Substitutions in a minibinder against a TfoX/Sxy regulator

The target is a TfoX/Sxy family transcriptional regulator of competence genes from Microbacteriaceae.

Target sequence: MSTSPGTVQFIEDQLGTLAIRTAAMFGEYGIYCDEKIVGLICDDTLFIKPSDAAAELFARTEPAPPYPGAKLYRRVPGEALEDREWLQEAVQATADALPTPPPKKPRTPRGAA

Starting binder sequence: SKKEKIIAAITLITSAIRNLIKMIRYYREMVKKMKEPSEKARIDAYAMKEEIIDMGEAIVKQIKELIELLQ

All structures and outcomes here are computed predictions, not measurements, and real binding may differ.

Do the binder substitutions R25->A and A58->S improve the fit to the target?

Result: No, predicted binding worsens. A25 still touches target F26, and S58 adds a hydrogen bond to the backbone of target G69, so the contacts do not explain the decline. The starting design remains the parent, the best design so far, on which variants are built.

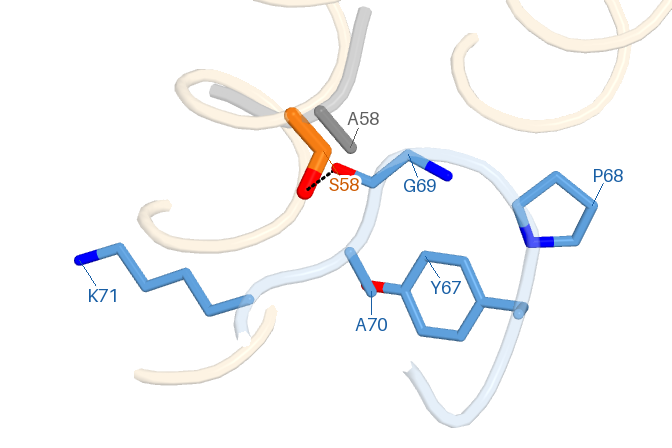
A58->S beside target Y67 to K71, with the old side chain gray, the new one orange and target residues blue. The close-ups each come from a single predicted structure, whose polar contacts are dashed; the discussion ignores those that don't recur across predictions.

Would you expect Y46->R and E51->Y to help this binder engage the target?

Result: No, modelled engagement is about the same, and the parent stays. Position 46 keeps touching target P102. Y51 removes a negative charge near target E28 and packs against target M25 and Y67, but binder N19 loses its hold on target Y67 and P68, perhaps cancelling any gain.

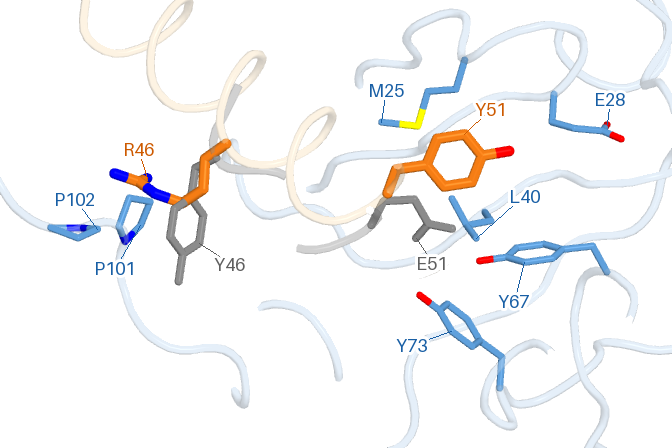
E51->Y and Y46->R with target M25, E28, Y67 and P102.

How would you rate Y26->G, E29->I, D54->F and M55->N together?

Result: Harmful to predicted binding. Binder positions 26 and 29 let go of target F26, and F54 cannot keep the salt bridge to target K71. N55 gains a hydrogen bond to target Y67 and the binder shifts, but the losses seem to dominate.

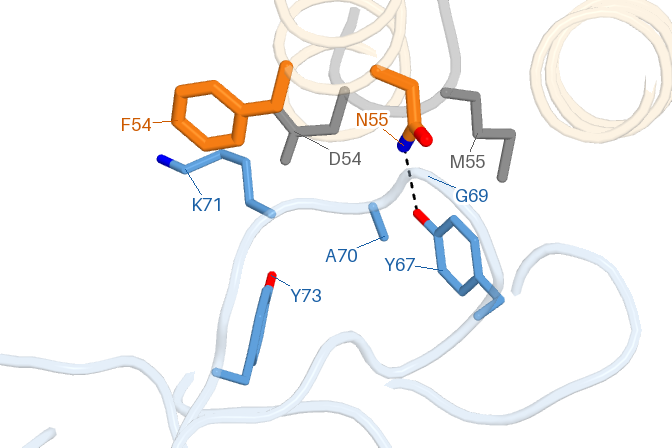
M55->N and D54->F near target Y67, K71 and Y73.

Good or bad for binding: I43->L with K61->R?

Result: Neither, by prediction, so the parent stands. L43 keeps contact with target E35 but loses target Y32. The longer R61 hydrogen-bonds to the backbone of target G69 and reaches target K71, possibly an even trade.

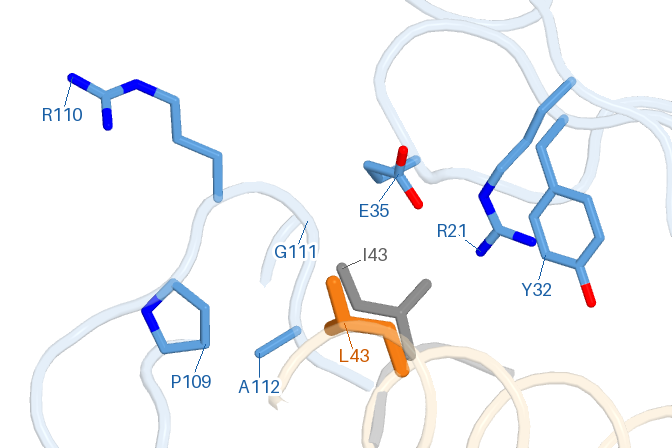
I43->L near target R21, Y32 and E35.

Is the variant with I43->V and D44->G going to bind better or worse?

Result: Far worse, by prediction, with no reliable placement on the target. In the parent, I43 rests against target Y32 and E35, while D44 forms a salt bridge with target R21 and a hydrogen bond with target Y32. Glycine lacks the side chain for either bond and may loosen the helix, though its effect is not isolated.

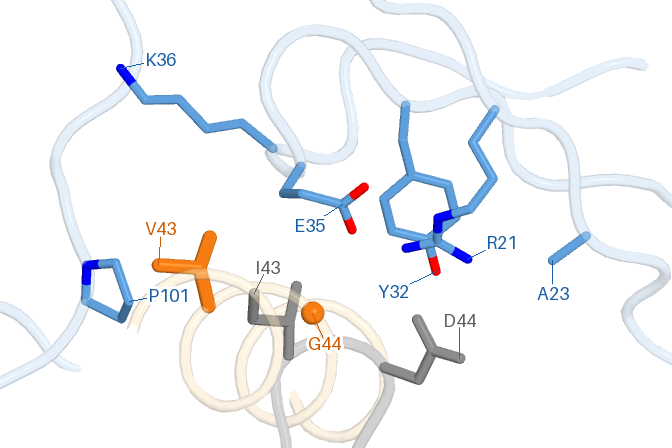
I43->V and D44->G with target R21, Y32 and E35.

What is the expected affinity change for K40->D, I43->R, E51->I and G56->A?

Result: A predicted increase, and this variant becomes the parent. D40 replaces a positive charge beside target R21 with a salt bridge, and R43 forms another with target E35. I51 gives up a hydrogen bond to target Y67, but removes the like charge near target E28 and packs against target F26. A56 makes no steady contact. Better charge matching is a plausible cause, though no single substitution can take the credit.

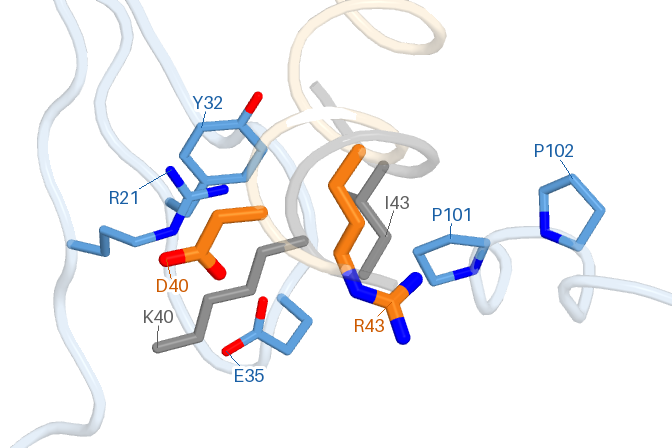
I43->R and K40->D with target R21, Y32, E35 and P101.

Do A16->D, M23->Y, M48->D and I51->M improve complementarity at the interface?

Result: No, predicted binding worsens greatly, and no dependable complex emerges. The parent's M23, M48 and I51 gather around target F26, while its A16 lies against target G69. Placing a charge beside that nonpolar ring may be especially costly.

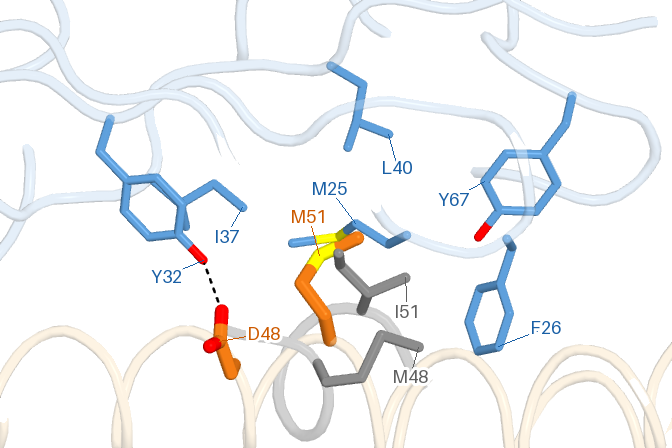
I51->M and M48->D near target M25, F26 and Y67.

Would you expect M23->L, R43->H, D44->E and A58->R to help engagement?

Result: No, they are predicted to hinder it severely. The binder cannot be placed with confidence, so its new contacts are unknown. The parent's R43 and D44 pair with target E35 and R21, and a mostly neutral histidine beside a longer acid may upset that arrangement.

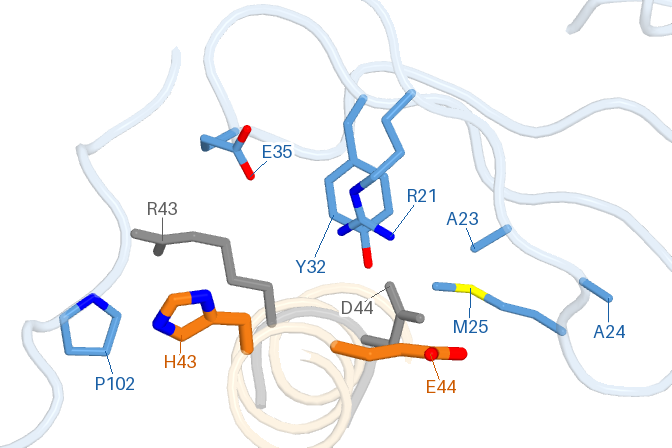
D44->E and R43->H laid onto the parent's pose, with target R21, Y32 and E35.

How would you rate A47->D with Q62->L?

Result: Very harmful to predicted binding. D47 touches target Y32 and I37, as alanine did. L62 trades a hydrogen bond to the backbone of target G69 for packing. The binder shifts, and its L12, A16 and N19 lose contacts with target P68 and G69. Losing that grip may be the cost, but neither substitution is tested alone.

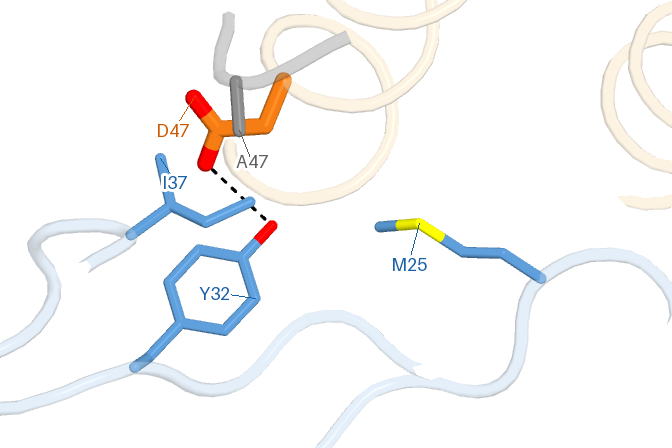
A47->D with target M25, Y32 and I37.

Good or bad for binding: L12->F with D54->N?

Result: Bad, by a large predicted margin. Neutral N54 loses the salt bridge to target K71. F12 still touches target G69, but binder A16 and Q62 lose their contacts there, suggesting that the larger ring crowds this loop.

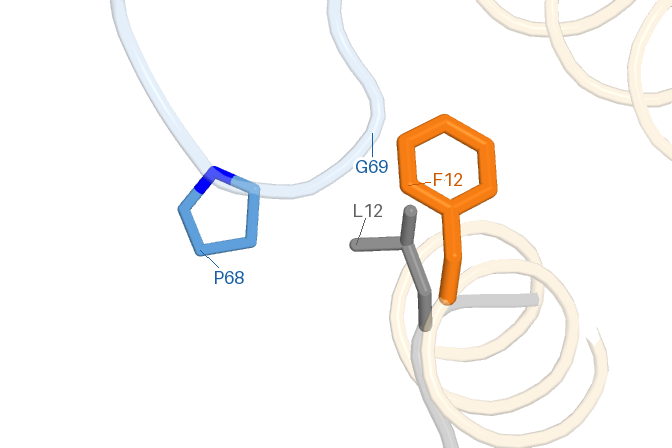
L12->F beside target P68 and G69.

Is the variant with K22->N, R43->G, D44->E and Y46->F going to bind better or worse?

Result: Far worse, as modelled. G43 loses the salt bridge to target E35, and E44 still pairs with target R21 but no longer bonds to target Y32. N22 and F46 make no steady contact. The binder shifts, perhaps because its polar anchor is weakened.

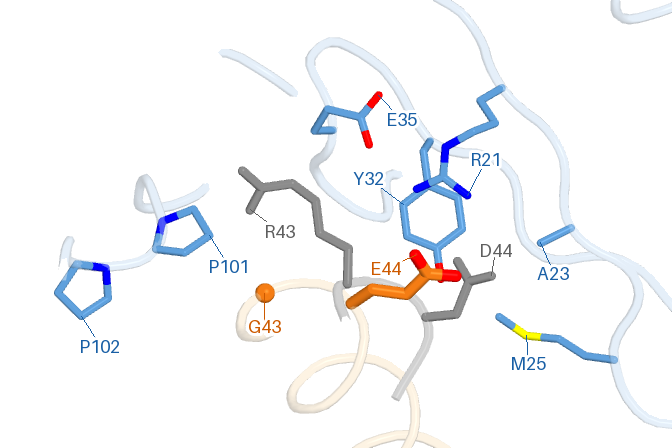
D44->E and R43->G with target R21, Y32 and E35.

What is the expected affinity change for R43->N with Y46->M?

Result: None to speak of is predicted, and the parent is kept. N43 loses the salt bridge to target E35, but its backbone still bonds to target Y32. M46 leaves target P102. Both lost interactions therefore appear dispensable here.

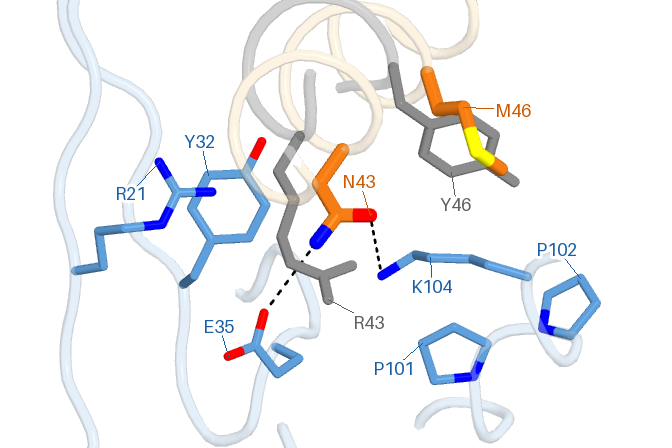
R43->N and Y46->M with target Y32, E35, P101 and P102.

Do D44->A, Y46->R, A47->V and Q62->W improve the fit to the target?

Result: No, predicted binding falls sharply, leaving no trustworthy pose. Alanine cannot reproduce the side-chain bonds from binder D44 to target R21 and Y32. Extra bulk at binder position 47, near target I37, or at 62, near target G69, may also contribute.

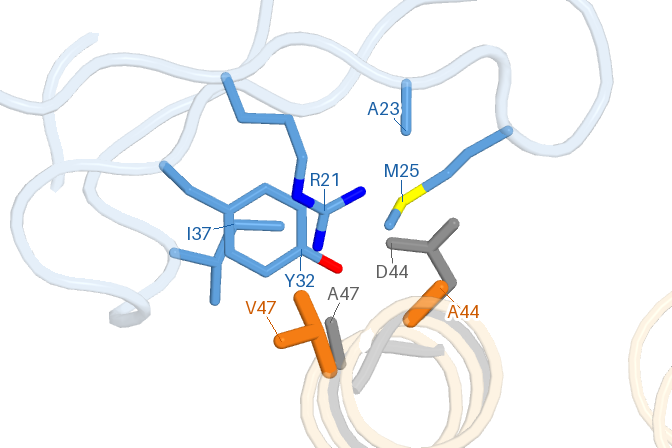
D44->A and A47->V laid onto the parent's pose, with target R21, Y32 and I37.

Would you expect S15->T and D54->E to help this binder engage the target?

Result: Yes, they are predicted to help, and both pass into the new parent. T15, with its extra methyl group, packs against target P68, which serine only grazed. The longer E54 stays against target K71 and makes a hydrogen bond to target Y73 in place of the salt bridge. Either added reach could explain the gain.

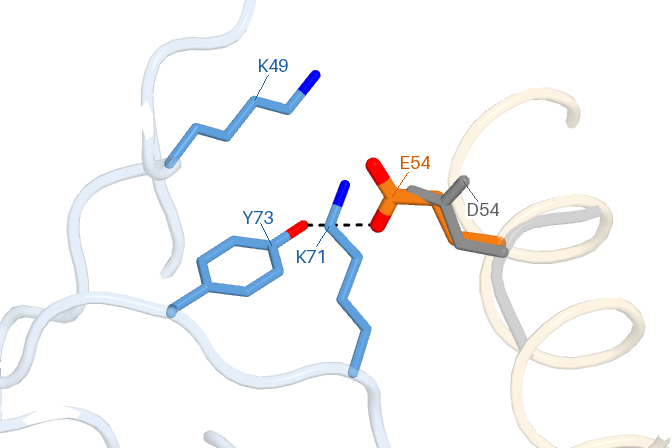
D54->E with target K49, K71 and Y73.

How would you rate A47->D with M55->L?

Result: Highly beneficial to predicted binding, and this variant becomes the parent. D47 keeps the packing against target Y32 and I37 and adds a hydrogen bond to that tyrosine. L55 holds target Y67 and G69 but leaves A70, and binder I52 now reaches target F26. A47->D fared badly alongside Q62->L in an earlier parent, so its value may depend on the surrounding residues.

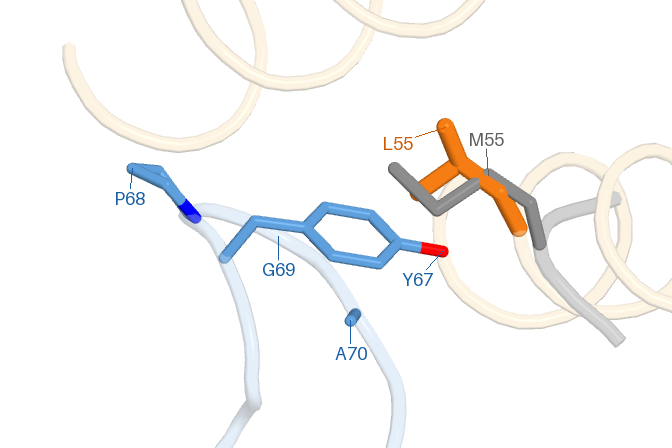
M55->L beside target Y67, P68, G69 and A70.

Good or bad for binding: Y26->I with A58->M?

Result: Bad, by prediction, so neither is kept. I26 retains target F26 but loses target M25. M58 packs against target A70 and K71, yet binder E54 loses its bond to target Y73. The added packing seems not to repay these losses.

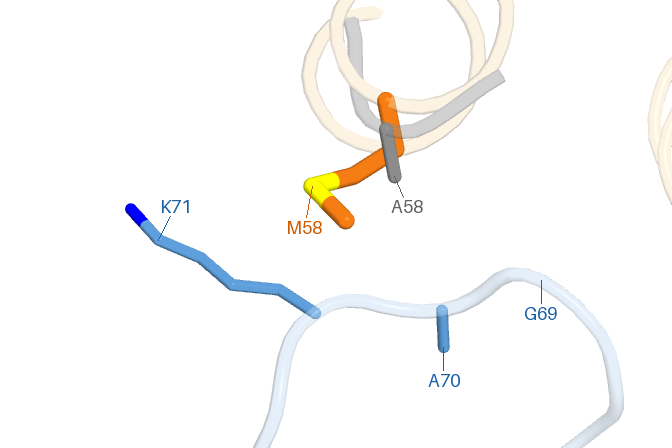
A58->M beside target G69, A70 and K71.

The best design overall carries S15->T, K40->D, I43->R, A47->D, E51->I, D54->E, M55->L and G56->A. It is predicted to bind far better than the starting design, with a confidently modelled interface.

Final binder sequence: SKKEKIIAAITLITTAIRNLIKMIRYYREMVKKMKEPSEDARRDAYDMKEIIIELAEAIVKQIKELIELLQ

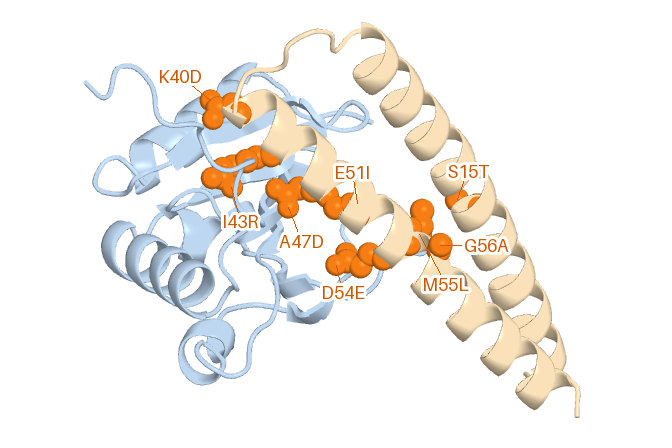
The whole final complex, with the target pale blue, the binder pale orange and side chains that differ from the start as orange spheres.

The predictions favor acidic binder residues facing target R21 and Y32: D40 pairs with the arginine, D47 bonds to the tyrosine, and D44 does both. Every variant replacing D44 fares far worse, even with glutamate, although each carries other substitutions too. Position 43 is more forgiving, with asparagine serving about as well as arginine.

Around target M25, F26 and Y67, they favor nonpolar and aromatic side chains, supplied by binder M23, Y26, M48, I51, I52 and L55. Target P68 and G69 appear to suit the modest bulk of binder L12, T15 and A16, along with hydrogen bonds from N19 and Q62. Target K71 and Y73 suit an acid at binder position 54.

As far as these combined substitutions can show, the things to avoid are replacing binder D44, shrinking Y26, removing the acid at 54, putting charge at 48 and adding bulky residues against the target loop around G69.